How do you bind a surface made largely of beta strands, where backbone amides and carbonyls lie among a mixture of greasy, polar and charged side chains? Any polar group that a binder covers gives up water and needs a replacement partner, while the nonpolar patches call for a close fit in shape. That is the problem posed by this site on a DUF1425 domain-containing protein from Acidobacteriota. All structures and outcomes here come from computation, not from experiment.

The target sequence is: MQFQKAAALFLLLIALAGCRSRYIATTITNDTASPVSVVQVDYPSASFGTQSLAPGQTFSYRFKIQGSGLVKMTWLTADRKEMHANGPTLSEGQEGQLAIHLRANADPTFAFTSINGR

The starting design, a 92-residue minibinder, is: NSAAEEETEYEGGTYFTVGMVVELAGALIESLEKAESEEERQRAIDRFKERTRRFRSPKSQRIIRFALRKAEKGEYDSEKIYAEMQAMAAAN

Here is the predicted structure of the unmutated complex.
């Protein structure tokens, strides 16, 4: 009985500590009418991406930023034209949400909402 | 996906698939096929190297080297090369 209550409290404390993780939750949504391929995001310490993103689809990935620098994105159009865009400059240890929208006939939008100070 | 090897560090590192490498390499060969100058060709090669610099799996590396060797030899049959790279990605 007492161990169960202590274990529950300990698990809750672990969950609260886990909520302080320093991840940037990224979503990339294709708001165009055409598929894109090889959507790749580069940040100072690493890169991630997806092979394809159909019209209206969203790809999600969370990353941990180490080092400070510019977020860059590249992708291929349906006719395999290489495209690129610069996103925000992020600092080491930032956490929050980065929402990226691919748009027809316009640059993608990058919206970063910081949890800790920016 | 048995044809893809994910290069991922758990919880927020690099994440790619072998299919991405095949598509990037296909786009490289197609660009080289259409290029009208050595400068355009070199820019396409440089972009490909930059975009693939963090693909670390042995299968991805084999496909990257294959594509760069085709580029070096001036072999730009993009349809044939793409099919060969897809077969490389699917091999166990």

In the starting model, a binder loop lies along target residues S47 to G49, with binder Y15 pairing backbone to backbone and F16 packing beside it. The binder's second helix rests against target V38 and L76 and reaches R80. Binder R47 and R51, on the third helix, and R54, in the following loop, add polar contacts. Each mutant is built on the running best and compared with it, beginning with this design.

The first mutant is E9M, which replaces a binder loop glutamate that only grazes target Y61. It is a poorer predicted binder, and the starting design stays. The methionine finds no lasting partner, and the binder shifts, gaining a hydrogen bond to target Q51 but losing those to Y43 and the S47 backbone. The cost probably lies in that shift, though the local contacts do not explain why it happens.

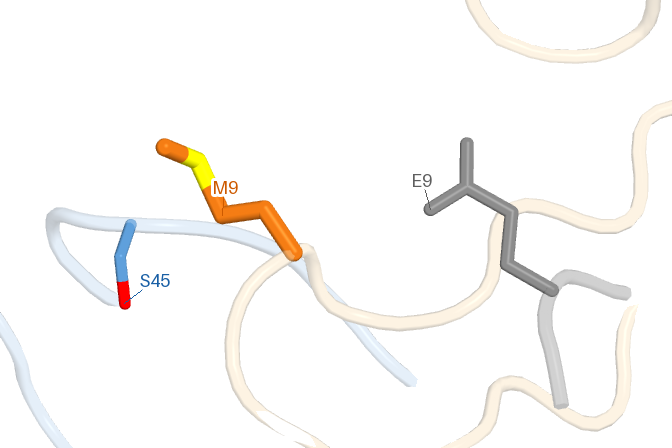
Binder E9M near target S45, with the old binder laid onto the new pose, the old side chain in gray, the new one in orange and the target in blue. The close-ups each come from a single predicted structure, whose polar contacts are dashed; only those that persist from model to model count as bonds in the text.

Next, T14N is paired with M85L. Binder T14 hydrogen bonds from the loop to the backbone of target S47, while M85, in the fifth helix, has no stable contact with the target. Predicted affinity increases, and this becomes the running best. N14 keeps the bond, L85 stays off the interface, and binder Y15 now packs against target F48, although backbone bonds from binder G12 and G13 disappear. The loop may be better seated, but neither substitution can be credited separately.

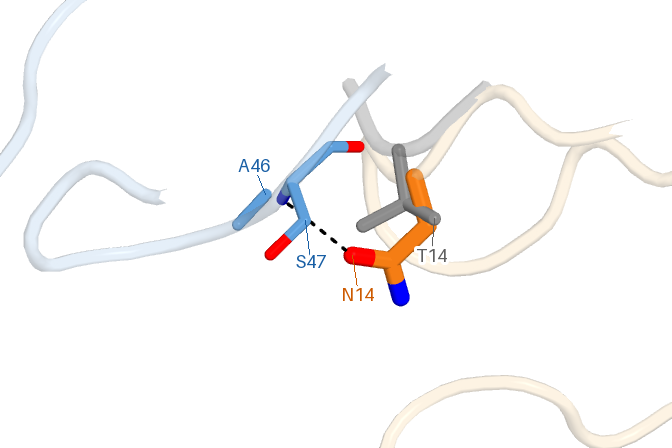
Binder T14N beside target A46 and S47.

G19S adds a small side chain in the second helix, where the glycine lightly brushes target Q51. The predicted effect is strongly negative, so the running best is unchanged. Serine makes no more of Q51 than glycine does, but the binder moves, and its Y15 loses both the backbone pairing with target S47 and G49 and the packing against F48. The damage seems to come from displacing the loop.

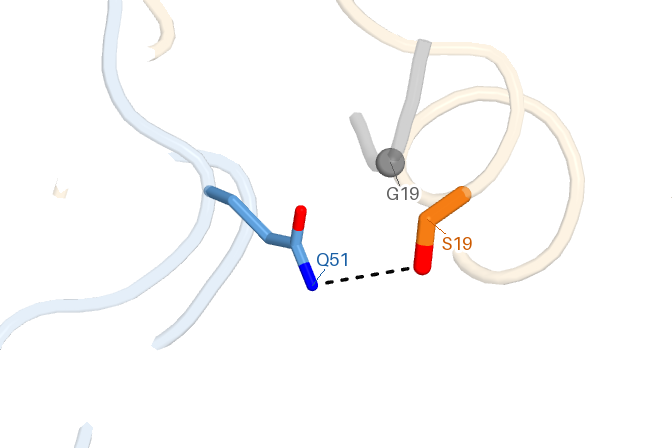
Binder G19S next to target Q51.

M20H and A27Q both fall in the second helix. Binder M20 lies across target V38, G49, T50 and Q51, and A27 sits against target L76. This mutant is a much poorer predicted binder and is dropped. H20 hydrogen bonds to target Q40 and still touches V38 and G49, but gives up T50 and Q51. Q27 keeps L76 and bonds to target E82. Plausibly the new hydrogen bonds cannot repay the lost packing and the cost of stripping water from polar groups.

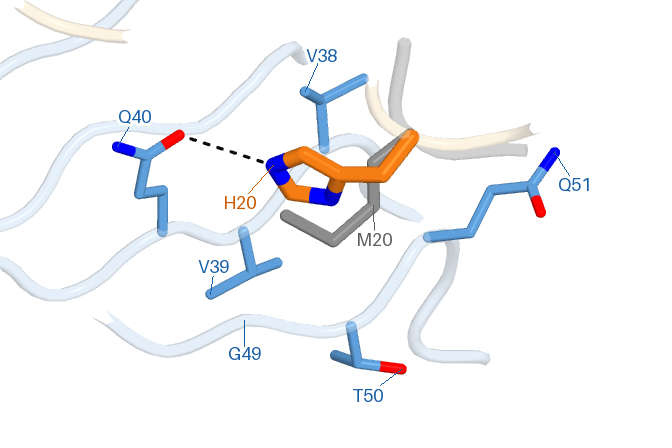
Binder M20H among target V38, V39, Q40, G49, T50 and Q51.

E79K reverses a charge in the binder's fifth helix, at a position with no regular target partner. Predicted affinity is essentially unchanged, and the substitution is not carried forward. The lysine does not engage the target either, which presumably explains the indifference.

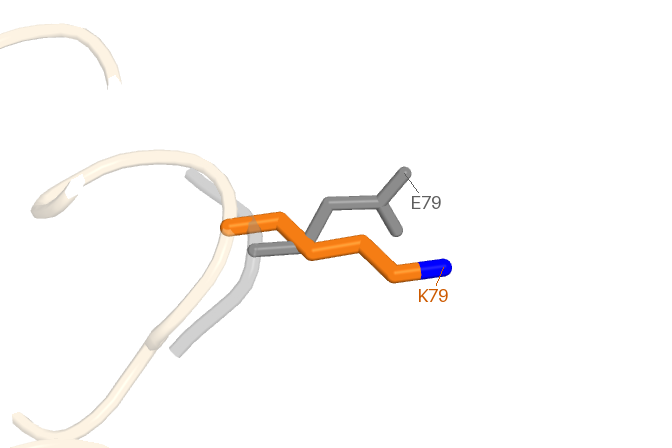
Binder E79K, with no target residue close enough to draw.

With E30V, the second helix gives up a glutamate that forms a salt bridge with target R80. The calculation disfavors it, and E30 stays. Valine only skims target D79 and R80, and the binder settles into a different position. Salt bridges appear from binder R51 to target E82 and from binder E79 to target R80, but the loop loses its bonds to the backbone of target S47 and G49. The new charge pairs apparently do not make up for those losses.

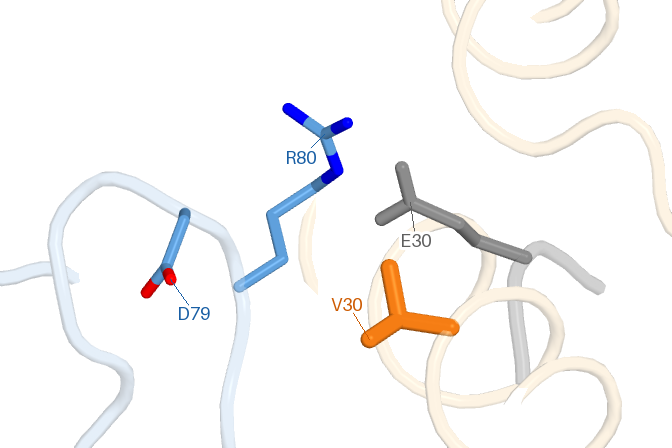
Binder E30V near target D79 and R80.

Y15F and F16N change neighboring aromatic residues in the loop. Besides its backbone pairing, binder Y15 packs against target F48, F59 and Y61, while F16 contacts target Q40, S47 and F48. Predicted affinity decreases sharply, and neither is kept. In the shifted complex, F15 touches only target G49, N16 hardly reaches Q51, and the backbone pairing is gone. Phenylalanine has the same backbone as tyrosine, so this suggests that one or both original side chains hold the loop where it can pair.

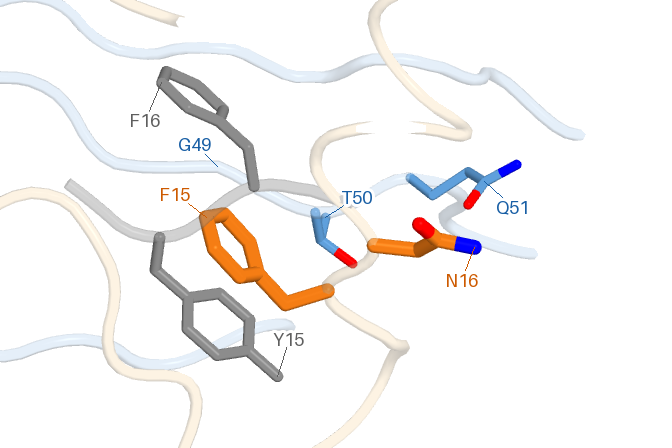
Binder Y15F and F16N near target G49, T50 and Q51, with the old binder laid onto the new pose.

The next mutant combines G19S, M20F and T52S. Binder G19 is just within reach of target Q51, M20 covers target V38 and G49 to Q51, and T52, in the third helix, makes no lasting contact. The combination is computed to be favorable and becomes the running best. F20 retains the methionine's contacts and adds target Q40, while S19 now packs against Q51. Binder F16 gains target G49, and hydrogen bonds form from binder G13 to target Y61 and from binder R51 to target Q40. In exchange, binder Y15 lets go of target F48, and binder E23 of V38 and R80.

Broader coverage by the phenyl ring is an attractive explanation, but these substitutions arrive together. Since G19S alone is strongly disfavored, its effect evidently depends on its company.

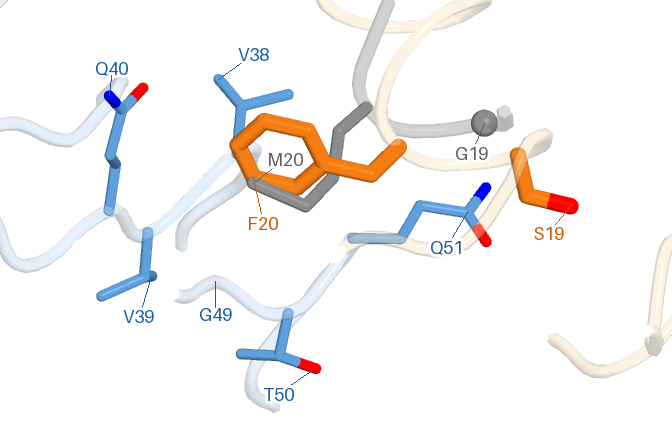
Binder M20F and G19S against target V38, V39, Q40, G49, T50 and Q51.

F16Q puts an amide in place of the loop ring that now rests on target Q40, S47, F48 and G49. The calculation disfavors it heavily, and it is discarded. No reliable bound arrangement emerges, so there are no new contacts to describe. The likely lesson is that this ring anchors the interface in a way that a flexible polar side chain cannot.

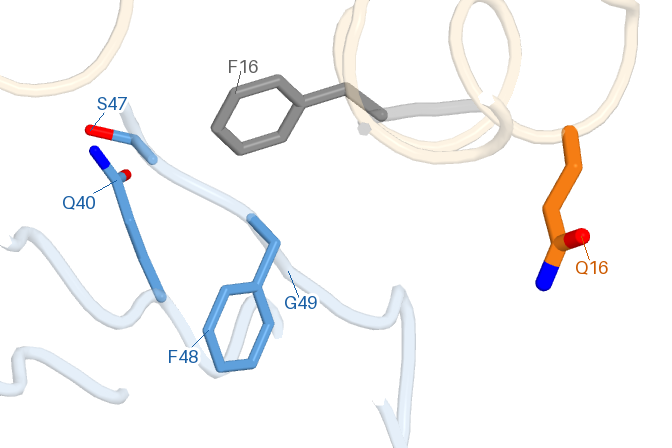
Binder F16Q laid onto the earlier design's pose, with target Q40, S47, F48 and G49.

F20Y adds a hydroxyl to the binder ring covering target V38, Q40, G49, T50 and Q51. The result is a far poorer predicted binder, so F20 remains. Tyrosine keeps most of the packing but now hydrogen bonds to Q40. Meanwhile, binder R51 loses its backbone bond to Q40, R54 its bond to target Y43, and N14 its packing against target A46. As with histidine here, a bond to Q40 accompanies a large predicted loss, which suggests that a polar group at this spot disturbs the surrounding network.

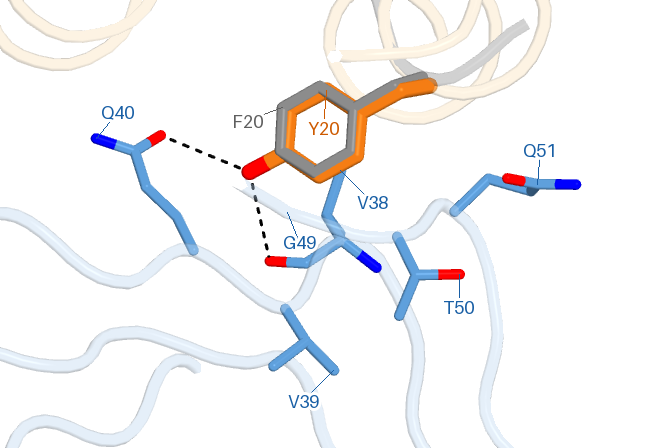
Binder F20Y among target V38, V39, Q40, G49, T50 and Q51.

R54V shortens a binder loop arginine that hydrogen bonds to the backbone of target Y43, P44 and A46, bonds to S47 and lies against A46. Predicted affinity decreases, and the arginine is retained. Valine has only a glancing contact with S47, and binder G13, N14 and Y15 lose contacts as well. Arginine can donate hydrogen bonds to several carbonyls from the end of a long chain, and valine probably suffers for lacking both the donors and the reach.

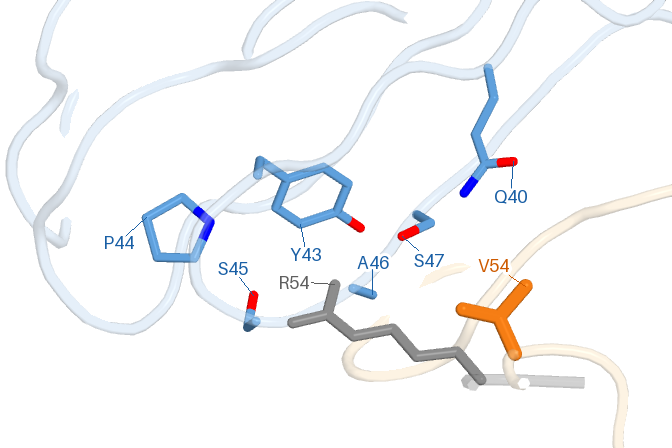
Binder R54V facing target Q40 and Y43 through S47.

E11P, F16V and R51E are then made together. Binder E11, in the loop, has no persistent contact by now, and F16 sits on target Q40 and S47 to G49. Binder R51 packs against target V38, Q40 and T74, hydrogen bonds to Q40 and the V38 backbone, and pairs with E82. The predicted effect is severely negative, and none is kept. The binder can no longer be placed with confidence. Losing the ring and putting an acid near target E82 are both plausible causes, and proline could also constrain the loop, but their shares cannot be separated.

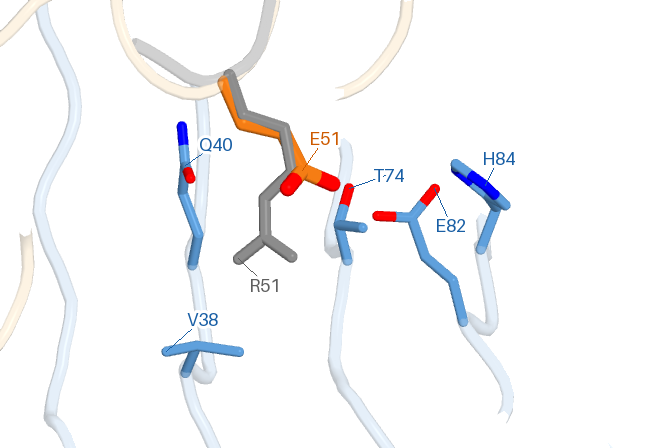
Binder R51E laid onto the earlier design's pose, with target V38, Q40, T74, E82 and H84.

R54F substitutes an aromatic ring for the arginine bonded to target Y43, P44, A46 and S47. It is computed to be unfavorable and is set aside. Phenylalanine preserves the packing against A46 but none of the hydrogen bonds, so bulk alone does not appear to satisfy this site.

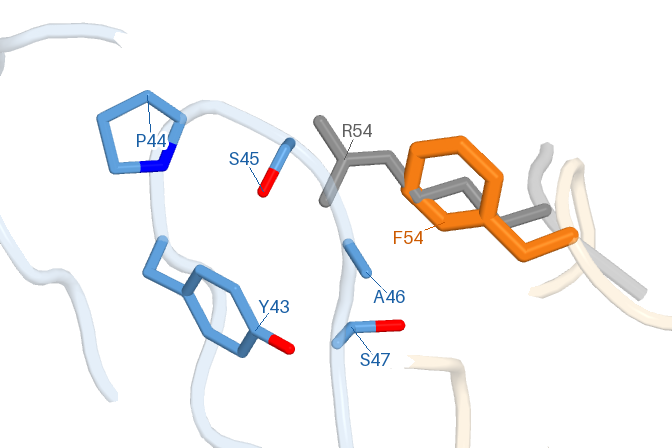
Binder R54F beside target Y43 through S47.

F55I alters the adjacent binder loop residue, a phenylalanine with no sustained target contact. This mutant is a better predicted binder and takes over as the running best. Isoleucine does not engage the target either, and the only contact change is that binder Y15 leaves target F59. The contacts do not explain the gain, and an effect on the binder's own shape is only a guess.

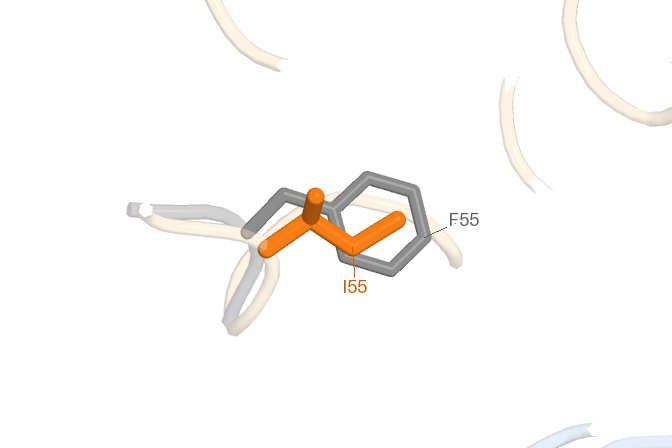
Binder F55I, with no target residue near enough to show.

N14L comes with R47L. Binder N14 packs against target A46 and bonds to the S47 backbone, while R47 forms a salt bridge from the third helix to target E82. Predicted affinity decreases greatly, and the pair is rejected. L14 has no stable partner, and L47 scarcely meets E82. Each leucine removes a polar interaction without supplying real packing, so either or both could be responsible.

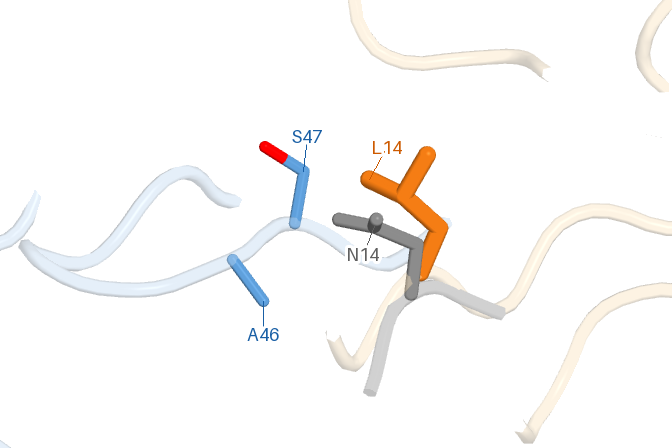
Binder N14L near target A46 and S47.

Another mutant joins Y10A, at a binder loop position without steady contact, to N14S, at the asparagine touching target A46 and S47. The predicted effect is neutral, and the running best stands. A10 stays off the target, S14 packs against S47 and keeps the bond to its backbone, and binder Y82 gains a bond to target R80. Threonine, asparagine and serine all make the S47 bond, so a small polar side chain seems sufficient here.

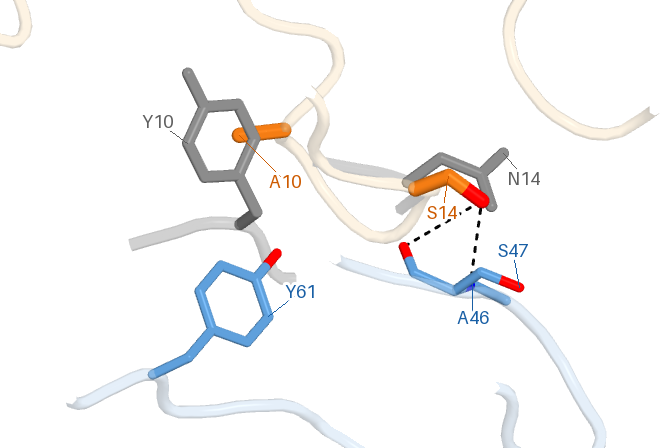
Binder N14S and Y10A with target A46, S47 and Y61.

N14W and S19N replace that same asparagine and the binder serine resting against target Q51. The calculation disfavors the pair, and neither is adopted. Tryptophan packs against target A46 without bonding to S47, N19 only brushes Q51, and binder F20 loses target Q40. The missing backbone bond fits the pattern at position 14, although looser packing around position 19 may contribute too.

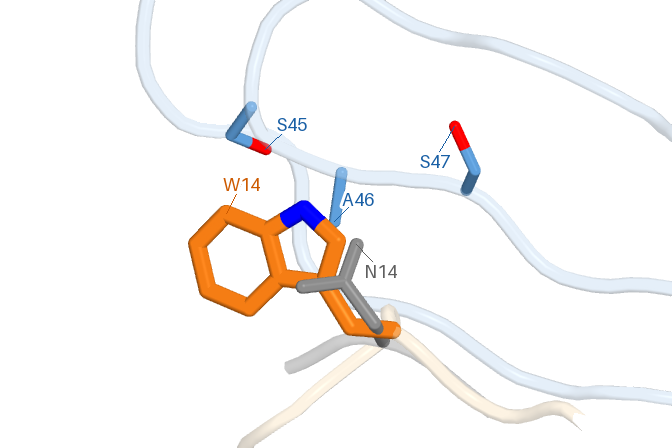
Binder N14W beside target S45, A46 and S47.

E9W places a large ring at a binder loop position that currently has no consistent target contact. Predicted affinity stays about level, so E9 remains. The tryptophan does pack against target A25, S60 and R62. Perhaps the cost of ordering the loop offsets this peripheral contact, but the contacts alone do not say.

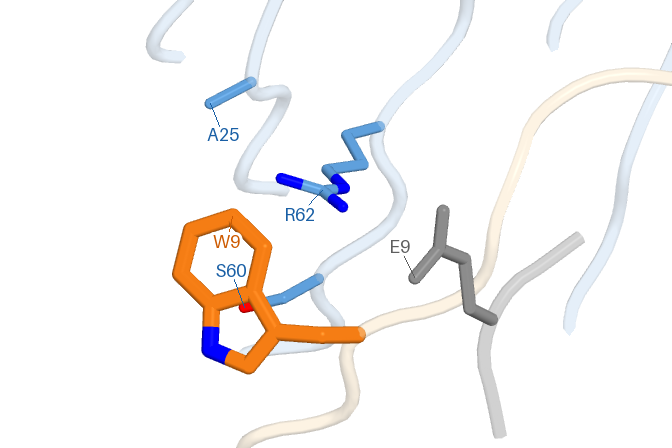
Binder E9W with target A25, S60 and R62, the old binder laid onto the new pose.

S19L and R54Y change the binder serine on target Q51 and the arginine bonded to target Y43, P44, A46 and S47. The predicted effect is negative, and the running best holds. Leucine still packs against Q51, and binder Y15 regains target F59, but Y54 merely lies against A46. Given the valine and phenylalanine results, the lost arginine hydrogen bonds are the likelier cause, though S19L is not tested alone.

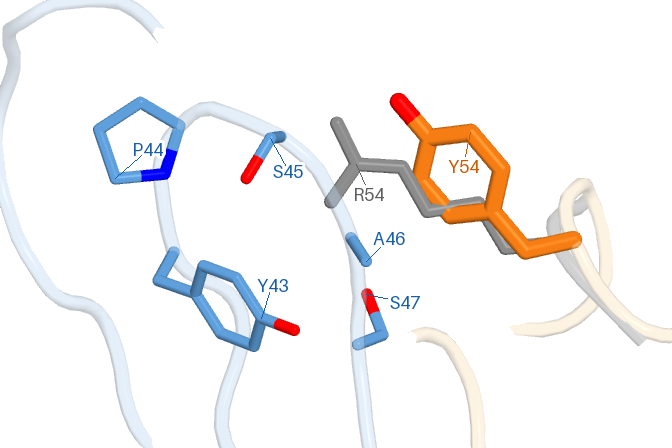
Binder R54Y next to target Y43 through S47.

The overall best is therefore the design reached with F55I, which carries T14N, G19S, M20F, T52S, F55I and M85L. It is a far better predicted binder than the start, and its interface is modelled with confidence.

Its sequence is: NSAAEEETEYEGGNYFTVSFVVELAGALIESLEKAESEEERQRAIDRFKERSRRIRSPKSQRIIRFALRKAEKGEYDSEKIYAELQAMAAAN

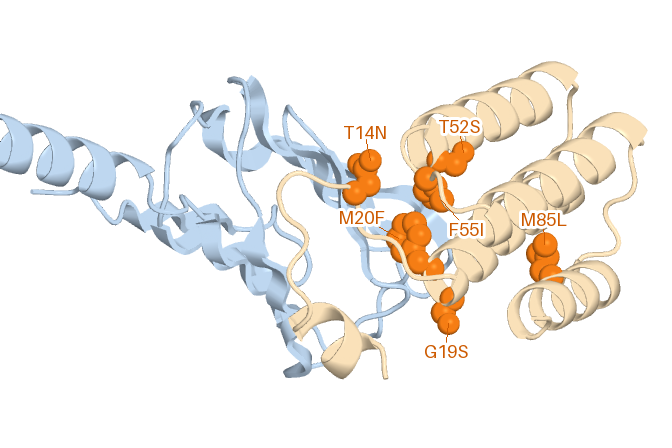
The whole final complex, with the target in pale blue, the binder in pale orange and the side chains that differ from the start as orange spheres.

For this target, the predictions favor a binder loop paired with the backbone of target S47 and G49 and supported by aromatic side chains. That means binder Y15 against target F48 and Y61, and especially F16 over target Q40 and S47 to G49, with a small hydrogen bonding residue such as asparagine or serine at binder position 14. At binder position 20 they favor a nonpolar side chain spread across target V38, Q40 and G49 to Q51, best seen as phenylalanine in the company of S19 and S52. They also favor arginine at binder position 54, to bond with the backbone of target Y43, P44 and A46, and isoleucine over phenylalanine at 55, for unclear reasons. Binder E30 complements target R80, and binder R47 and R51 complement target E82, though the evidence for these arginines comes only from combined substitutions.

The predictions argue against polar groups at binder positions 16 and 20, bulky hydrophobic residues at 14, and trading the interface's charged side chains for greasy ones. An extra hydrogen bond or peripheral contact does not by itself raise predicted affinity, and every mutant that pulls the loop out of its backbone pairing is disfavored by the calculation.